The binder covered a largely helical surface of kinesin light chain from Bdelloidea, along with parts of the adjoining loops. It was an antibody Fv, with residues numbered sequentially along each chain rather than by an antibody scheme. All structures and binding effects described here were computed, not measured.

Target sequence: MGNYPKAFSYYGKALEIRQQSLPSNHPDLASSYNNIGFVHNDMGNYPEALSLHEKVLKIRQQSLPSNHRDLAQSYNNIGLVHENMGIYSKARTFYERAIQIAQQSLSSNHPKLQMLRNNLERVKNK

Starting design: VH: QVQLVQSGAEVKKPGASVKVSCKASGYIFDDLDINWMRQAPGQGLEWMGWISSLYDKITYADKFQGRVTFTLDTSISTAYMELSRLRSDDTAVYYCARNFPLTYIGGLSKWGQGTLVTVSS VL: DVVMTQSPLSLPVTLGQPASISCRSSQSVTKFKGVNLLHWYLQKPGQSPQLLIYLVSARYWGVPDRFSGSGSGTDFTLKISRVEAEDVGVYYCMQTAQRPNTFGQGTKLEIK

The two are predicted to dock like this:
């Protein structure tokens, strides 16, 4: 949880296995980068968190339909890092993109869509 | 299994340049992170710098700033280190290595076999 | 630059006995909510360095559990609980908290 060396050991070893057996645009590699990005964000290493989440977004843009909920997840994750950095205008922009995508494939009462709206509301007037 | 394979040994005269290649064998990656080190005969390890396509960043250790250039060709998974205005005290084995767990804050998990560069008149 | 000082520089050890190597940094290598950016390598004779331990205490793939790392801030230790013949070589610590990344001078471990 707050044991970052243990988290990096776990996710880093998984990533290394996947890198040896999967093409660079594989969704499981995107999931590995995503997990490591969350660890960086949680420990305050925001530049690395952004780089990893932007890599995830690039992979998913190349491999998923434009309305796919995993694209919305990637935009949301980048928004979360910007919010933690205090860059609220960028956080708002990314949350808005996440909502726009998620609305195309999720029902209006879906818990994921509500979570995205809550994120936007948190930064909207800052 | 990813391996780093470096170019062969070089003999150079003072004032010349050398370019060492480091190829990641296996399959081609977009995210190539390579650190460069050297080790003079009988001496310890010295970090020269780092280049990353993942982070779109290059860092040179101040000692080598102005004499060393790192480049990447991601289409063939190859990194290059070029050191100019060679001196006799640049004689060393030069190593490339990649980060683990895919971040500049981690250890160097995979190392090339080393490239001996000898600078003599 | 962060200076990494290892001791001892030469470490003769009887086969099967424990060994301990100290690494001290001239500045803290702690960053990000208490993460110590300190790593250990072994360079066996005639070989490239190989990663043993990263982030103070995490063992890399294939590293036996007789290797352990500890420490924080500026003072770090690598321990080998029972030295084997294959452990011969030069051990290096490295910090990645501040640029340039820097290595210790090395500790040569030999069987006496």
């Amino acid at each position: 949880m707050g044991n970052y060396p243990k988290a990096f050991s776990y996710y880093g070893k998984a990533l290394e296995i996947r890198q040896q057996s999967l093409p660079s645009n594989h969704p499981d590699l995107a999931s590995s980068y995503n997990n490591i990005g969350f660890v960086h964000n949680d420990m305050g290493n925001y530049p690395e968190a952004l780089s990893l989440h932007e890599k995830v977004l690039k992979i998913r843009q190349q491999s998923l339909p434009s309305n796919h909920r995993d694209l919305a997840q990637s935009y949301n994750n980048i928004g979360l890092v910007h919010e933690n950095m205090g860059i609220y205008s960028k956080a708002r922009t990314f949350y808005e993109r996440a909502i726009q995508i998620a609305q195309q494939s999720l029902s209006s009462n879906h818990p994921k869509l509500q979570m995205l709206r809550n994120n936007l509301e948190r930064v909207k007037n800052k | 299994q990813v391996q780093l394979v470096q170019s062969g040994a070089e003999v150079k005269k003072p004032g010349a340049s050398v370019k060492v290649s480091c190829k990641a064998s296996g399959y081609i990656f977009d995210d190539l992170d390579i650190n460069w080190m050297r080790q003079a005969p009988g001496q310890g390890l010295e970090w020269m710098g780092w280049i990353s396509s993942l982070y779109d960043k290059i860092t040179y250790a101040d000692k080598f700033q102005g004499r060393v250039t790192f480049t990447l060709d991601t289409s063939i998974s190859t990194a290059y280190m070029e050191l100019s205005r060679l001196r006799s005290d640049d004689t060393a084995v030069y190593y490339c290595a990649r980060n683990f767990p895919l971040t500049y804050i981690g250890g160097l998990s995979k190392w090339g076999q080393g490239t001996l560069v000898t600078v003599s008149s | 630059d962060v200076v990494m000082t290892q001791s001892p520089l030469s470490l003769p050890v009887t086969l099967g006995q424990p060994a301990s190597i100290s690494c001290r940094s001239s500045q803290s290598v702690t960053k990000f909510k208490g993460v110590n950016l300190l790593h250990w390598y072994l360079q066996k004779p005639g070989q490239s360095p190989q990663l043993l331990i990263y982030l103070v205490s995490a063992r890399y793939w294939g590293v036996p559990d007789r290797f352990s790392g500890s420490g924080s801030g500026t003072d770090f230790t690598l321990k080998i609980s029972r030295v084997e013949a294959e452990d011969v070589g030069v051990y290096y610590c490295m910090q990645t908290a501040q640029r340039p990344n820097t290595f210790g001078q090395g500790t040569k471990l030999e069987i006496k």

At the start, heavy CDR-H3 lay across the middle of the site, touching target F8, G12, L15, Y33 and H40. The other heavy loops reached target Q19, Q20, E48 and K55, while the light chain covered the first helix and the region around target M43.

## Trial 1: heavy 103, light 58

Heavy T103→S + light A58→E improved predicted binding. Light A58 had made no stable contact, whereas the longer, acidic glutamate lay against target P5, K6 and S9 and formed a salt bridge with K6. Heavy T103 had rested on target H40, and the smaller serine only grazed target H40 and E48. The new charge pair was a plausible source of the gain, although neither substitution was tested alone. Both were carried forward.

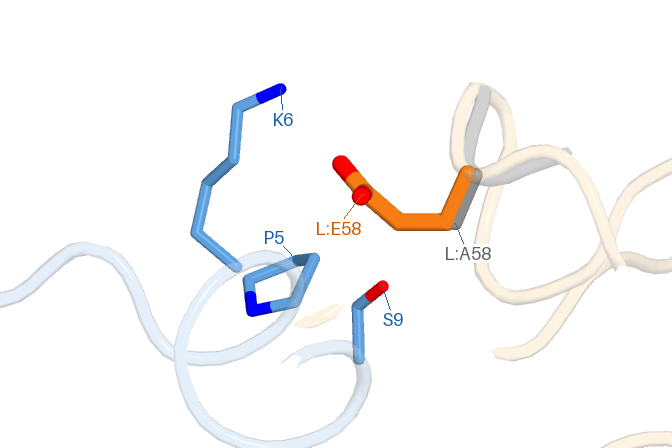
Light A58→E beside target P5, K6 and S9, with the old side chain in gray, the new one in orange and target residues in blue. The close-ups each come from a single predicted structure, whose polar contacts are dashed; a bond that most other predictions lack is treated as absent in the text.

## Trial 2: heavy 103, light 60

Heavy S103→H + light Y60→E ranked worse than the best design so far and was dropped. The histidine gained a hydrogen bond to target E48. However, light 60 lost its hydrogen bond and packing with target E16, and light W61 also lost its bond to that residue. Placing an acid near target E16 may have cost more than the histidine added.

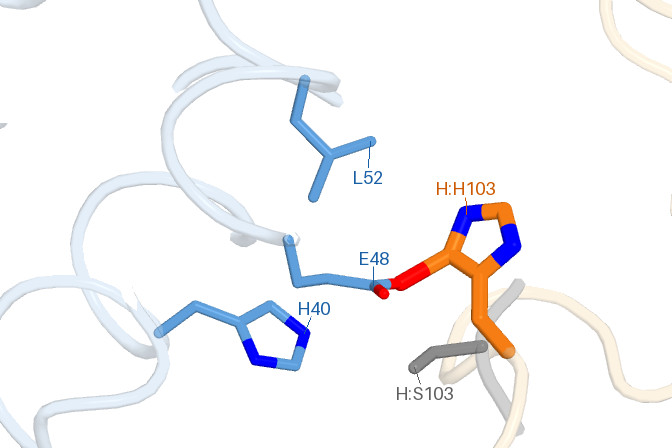
Heavy S103→H with target H40, E48 and L52.

## Trial 3: heavy 99, light 58

With heavy N99→F + light E58→A, computed binding went down. Heavy 99 had no lasting target contact as either residue. Returning light 58 to alanine removed its packing and the salt bridge to target K6, and the backbone hydrogen bond from light R59 to target K13 also disappeared. This fitted a useful role for the glutamate, though an indirect effect of the phenylalanine remained possible. Neither substitution was kept.

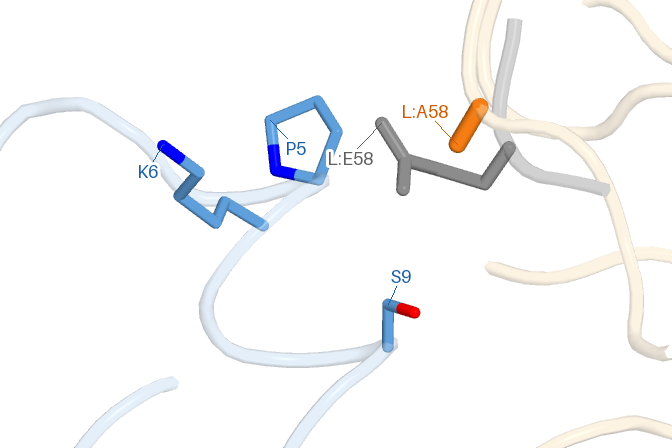
Light E58→A with target P5, K6 and S9.

## Trial 4: heavy 30 and 102

Heavy D30→N + heavy L102→W sharply reduced predicted binding and was discarded. Heavy D30 had hydrogen-bonded to target S24, and heavy L102 had nestled against target L15 and Y33. The variant could not be placed reliably on the target, so its contacts were unknown. Tryptophan may have been too bulky for the space that leucine filled.

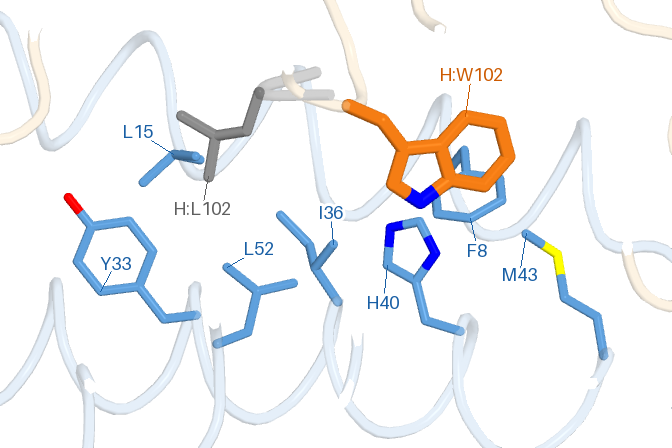
Heavy L102→W, overlaid on the earlier design's pose, among target residues including F8, L15, Y33 and I36.

## Trial 5: heavy 30, light 32

Heavy D30→M + light F32→Y left predicted binding essentially unchanged. Tyrosine touched target M43 and N45, as phenylalanine had. Methionine gave up the hydrogen bond to target S24 and only skimmed target Q19. New contacts from heavy I28 to target Q19, Q20 and S21 may have offset this and some losses in light CDR-L2. The best design so far was retained.

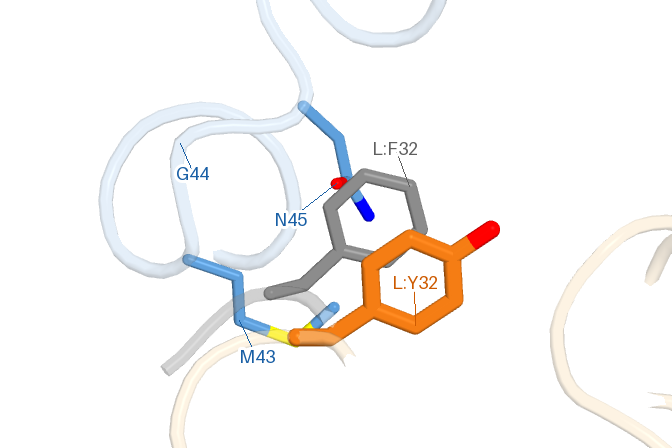
Light F32→Y beside target M43, G44 and N45.

## Trial 6: light 35 and 61

Light V35→W + light W61→D ranked far worse and was set aside. Light V35 had touched target Y4, while light W61 had covered target K13 and I17 and hydrogen-bonded to target E16. No dependable pose emerged for the variant. Crowding at light 35 and the exchange of a broad ring for an acid near target E16 were both possible causes.

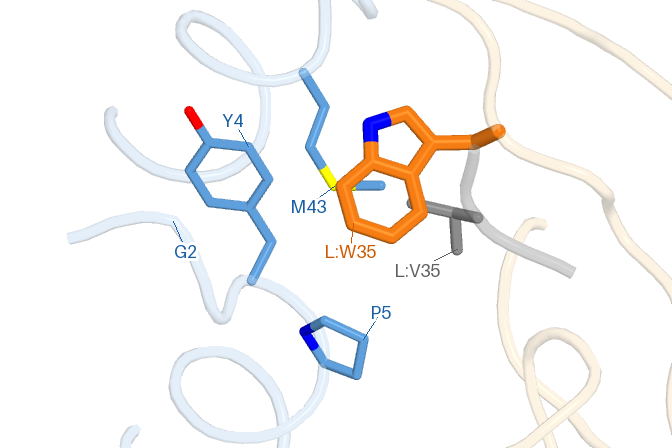
Light V35→W with target G2, Y4, P5 and M43.

## Trial 7: heavy 28, 54 and 104

After heavy I28→N + heavy L54→Y + heavy Y104→L, computed binding went up. Heavy L104 kept the packing against target E48 and added a backbone hydrogen bond to it. Heavy Y54 reached target L52 as well as K55, while heavy 28 stayed at the fringe of the interface. Elsewhere, light F32 gained contact with target G44, and light K33 formed a main-chain hydrogen bond with target M43. No single substitution could be credited, and all three were carried forward.

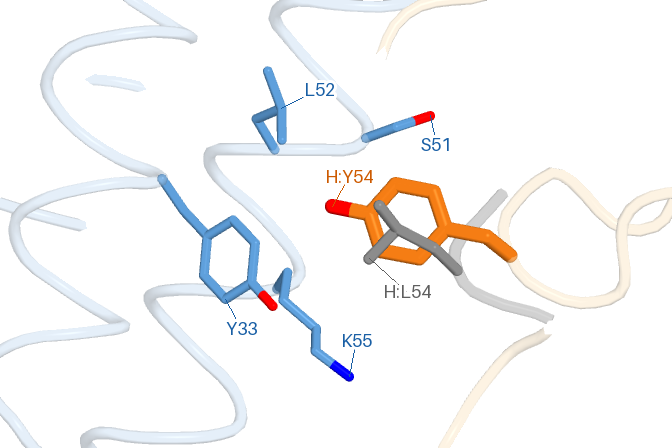
Heavy L54→Y with target Y33, S51, L52 and K55.

## Trial 8: heavy 27 and 54, light 55

Heavy Y27→E + heavy Y54→R + light L55→K was predicted to diminish binding greatly and was not kept. Heavy Y27 had lain against target Q19 and Q20, heavy Y54 against target L52 and K55, and light L55 against target P5 and F8. The new pose was too uncertain to interpret. Lysine on a nonpolar patch and arginine beside target K55 could each have been unfavorable.

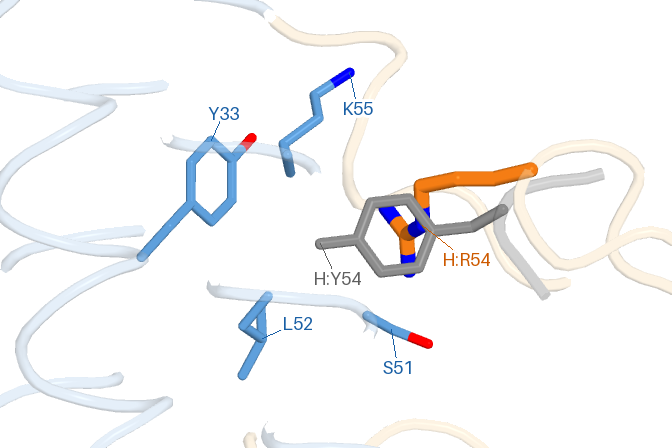
Heavy Y54→R, overlaid on the earlier design's pose, with target Y33, S51, L52 and K55.

## Trial 9: heavy 27 and 54

Heavy Y27→R + heavy Y54→L ranked better and became the best design so far. Heavy 27 shifted from target Q19 and Q20 to Q20 and S21, a polar helix end that plausibly suited a flexible arginine. The restored leucine kept contact with target K55 but not L52, and heavy S109 gained a hydrogen bond to target E16. Tyrosine at heavy 54 thus appeared dispensable.

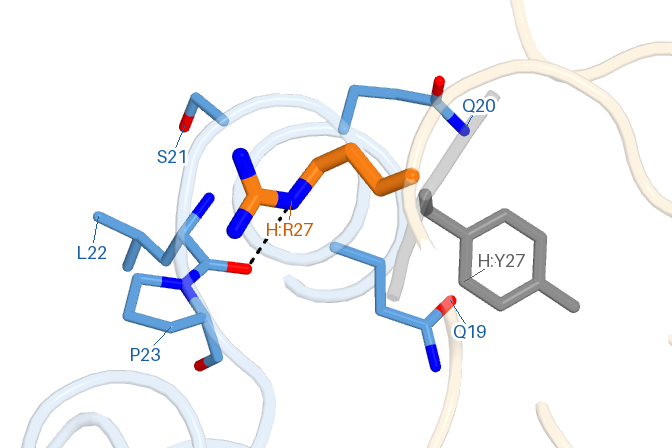
Heavy Y27→R beside target Q19 through P23.

## Trial 10: light 32 and 33

With light F32→L + light K33→V, computed binding went down steeply, and the pair was dropped. Leucine still touched target M43 and N45 but no longer G44. Valine sat against target Y4 and M43, without the hydrogen bonds light K33 had made to the backbone of target D42 and M43. Heavy Y55, S103 and L104 also lost their hydrogen bonds to target E48, suggesting a wider shift that new contacts elsewhere did not repay.

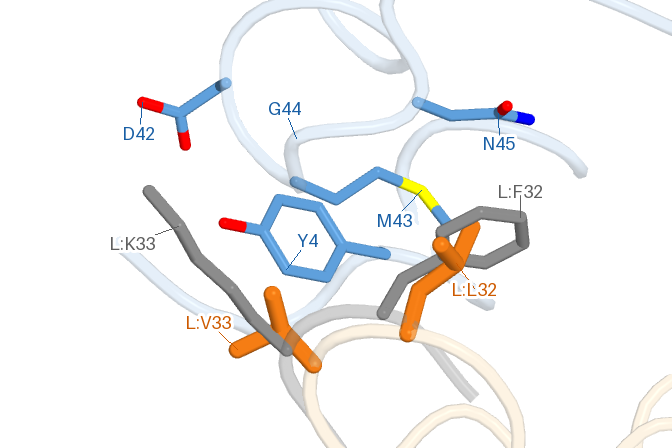
Light F32→L + light K33→V with target Y4, D42, M43, G44 and N45.

## Trial 11: heavy 55 and 105

Heavy Y55→R + heavy I105→F reduced predicted binding. Arginine formed a salt bridge with target E48, replacing tyrosine's hydrogen bond to it and its packing against target E48 and S51. Phenylalanine settled against target N45, which isoleucine had only brushed, while light F32 lost target G44. The charge pair may have been a poor trade for the tyrosine ring. Neither substitution was kept.

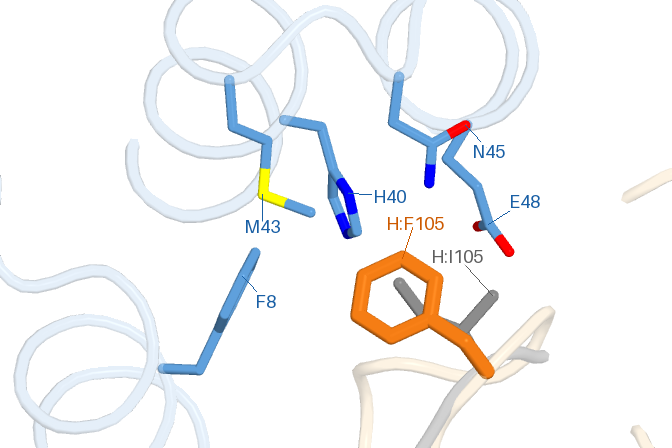
Heavy I105→F with target F8, H40, M43, N45 and E48.

## Trial 12: heavy 104 and 105

Heavy L104→Y + heavy I105→N ranked worse and was discarded. Tyrosine lost the backbone hydrogen bond to target E48 and scarcely reached that residue. Asparagine, like isoleucine, made only marginal contact. The bond from heavy S109 to target E16 also vanished. The result agreed with a preference for leucine at heavy 104, without isolating it.

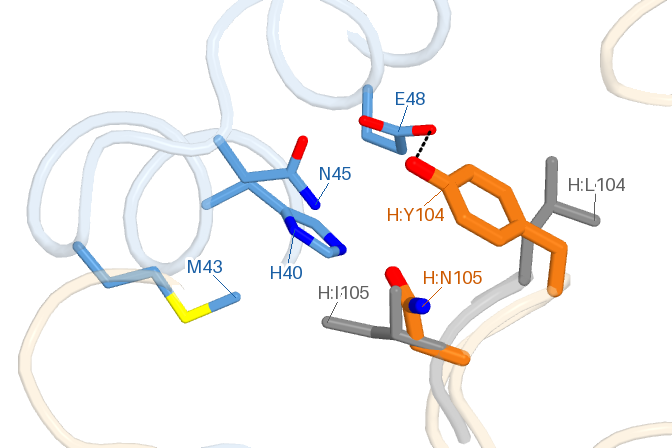
Heavy L104→Y + heavy I105→N with target H40, M43, N45 and E48.

## Trial 13: heavy 109, light 55

Heavy S109→Y + light L55→Y was predicted to diminish binding and was not adopted. Light 55 still lay against target P5 and F8. Heavy 109 traded its hydrogen bond to target E16 for packing, and heavy F100 lost contact with that glutamate, although heavy K110 gained a salt bridge to it. Light E58 and R59 also lost contacts, so the larger rings may have displaced their neighbors.

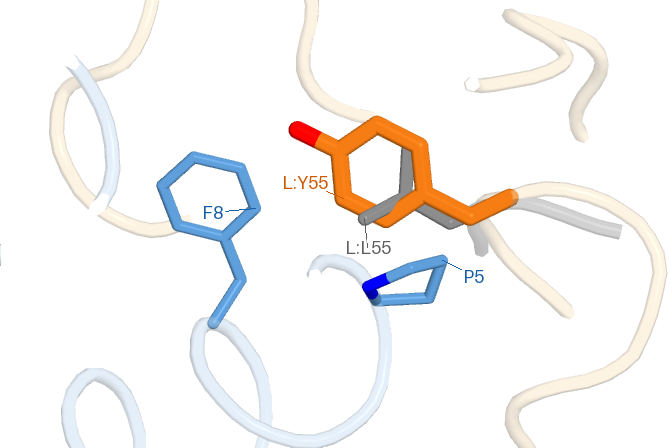
Light L55→Y beside target P5 and F8.

## Trial 14: heavy 30 and 100, light 58

Heavy D30→E + heavy F100→Q + light E58→L strongly reduced predicted binding. Heavy F100 had spanned target G12, K13 and E16, where glycine plausibly left room for a flat ring, but glutamine made no stable contact. Light L58 touched only target P5, losing the salt bridge to target K6. Heavy 30 moved from target S24 to a salt bridge with target K55, apparently too little to compensate. The variant was dropped.

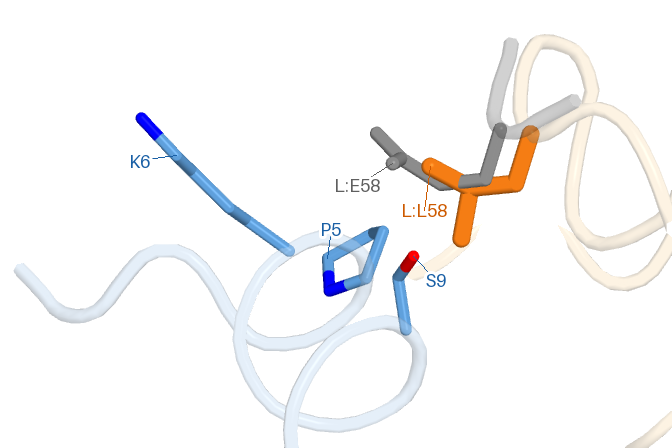
Light E58→L with target P5, K6 and S9.

## Trial 15: heavy 100, light 32

Heavy F100→L + light F32→N ranked far worse and was set aside. Leucine, like glutamine, failed to hold the contacts with target G12, K13 and E16, suggesting that hydrophobicity alone was insufficient there. Light N32 hydrogen-bonded to the backbone of target M43 but gave up target G44 and N45. The loss of either ring could have driven the decline.

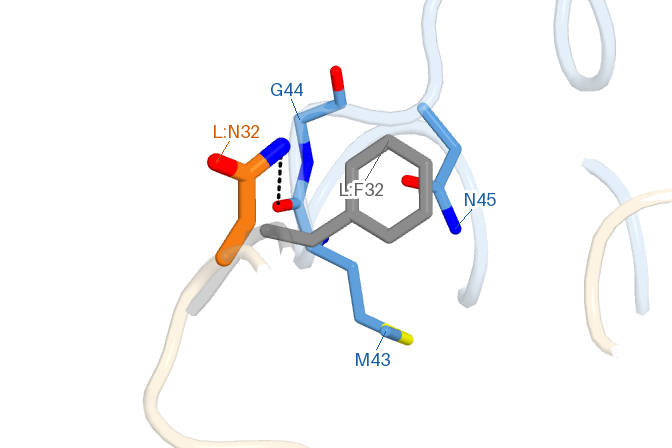
Light F32→N with target M43, G44 and N45.

## The overall best design

The design from trial 9 was the overall best and ranked far better than the start. It carried heavy Y27→R + heavy I28→N + heavy T103→S + heavy Y104→L + light A58→E, and its interface was predicted with confidence.

Final design: VH: QVQLVQSGAEVKKPGASVKVSCKASGRNFDDLDINWMRQAPGQGLEWMGWISSLYDKITYADKFQGRVTFTLDTSISTAYMELSRLRSDDTAVYYCARNFPLSLIGGLSKWGQGTLVTVSS VL: DVVMTQSPLSLPVTLGQPASISCRSSQSVTKFKGVNLLHWYLQKPGQSPQLLIYLVSERYWGVPDRFSGSGSGTDFTLKISRVEAEDVGVYYCMQTAQRPNTFGQGTKLEIK

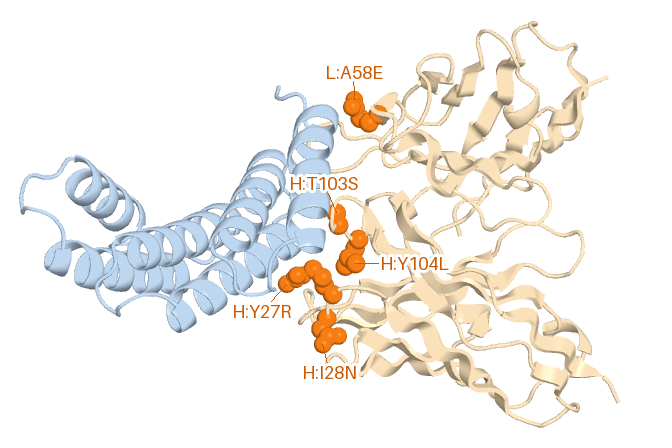
The final complex, with the target in pale blue, the binder in pale orange and side chains that differ from the start as orange spheres.

## What the predictions favored

Because substitutions always came in groups, preferences at single positions remained inferences. In the center, the predictions favored an aromatic ring at heavy 100 over target G12, K13 and E16, with leucine-sized nonpolar side chains at heavy 102 against target L15 and Y33 and at light 55 against target P5 and F8.

Around this core, they favored an acid at light 58 for target K6, and hydrogen-bond donors for the target's glutamates: light Y60, light W61 and heavy S109 for E16, and heavy Y55, heavy S103 and the heavy L104 backbone for E48. Target D42 through N45 was best served by an aromatic residue at light 32 and lysine at light 33. At the edges, arginine suited heavy 27, and heavy 54 accepted leucine or tyrosine.

The predictions disfavored variants that placed acids near target E16, put positive charge on the nonpolar patch at target P5 and F8 or beside target K55, enlarged heavy 102 or light 35 to tryptophan, or removed the rings at heavy 100 and light 32.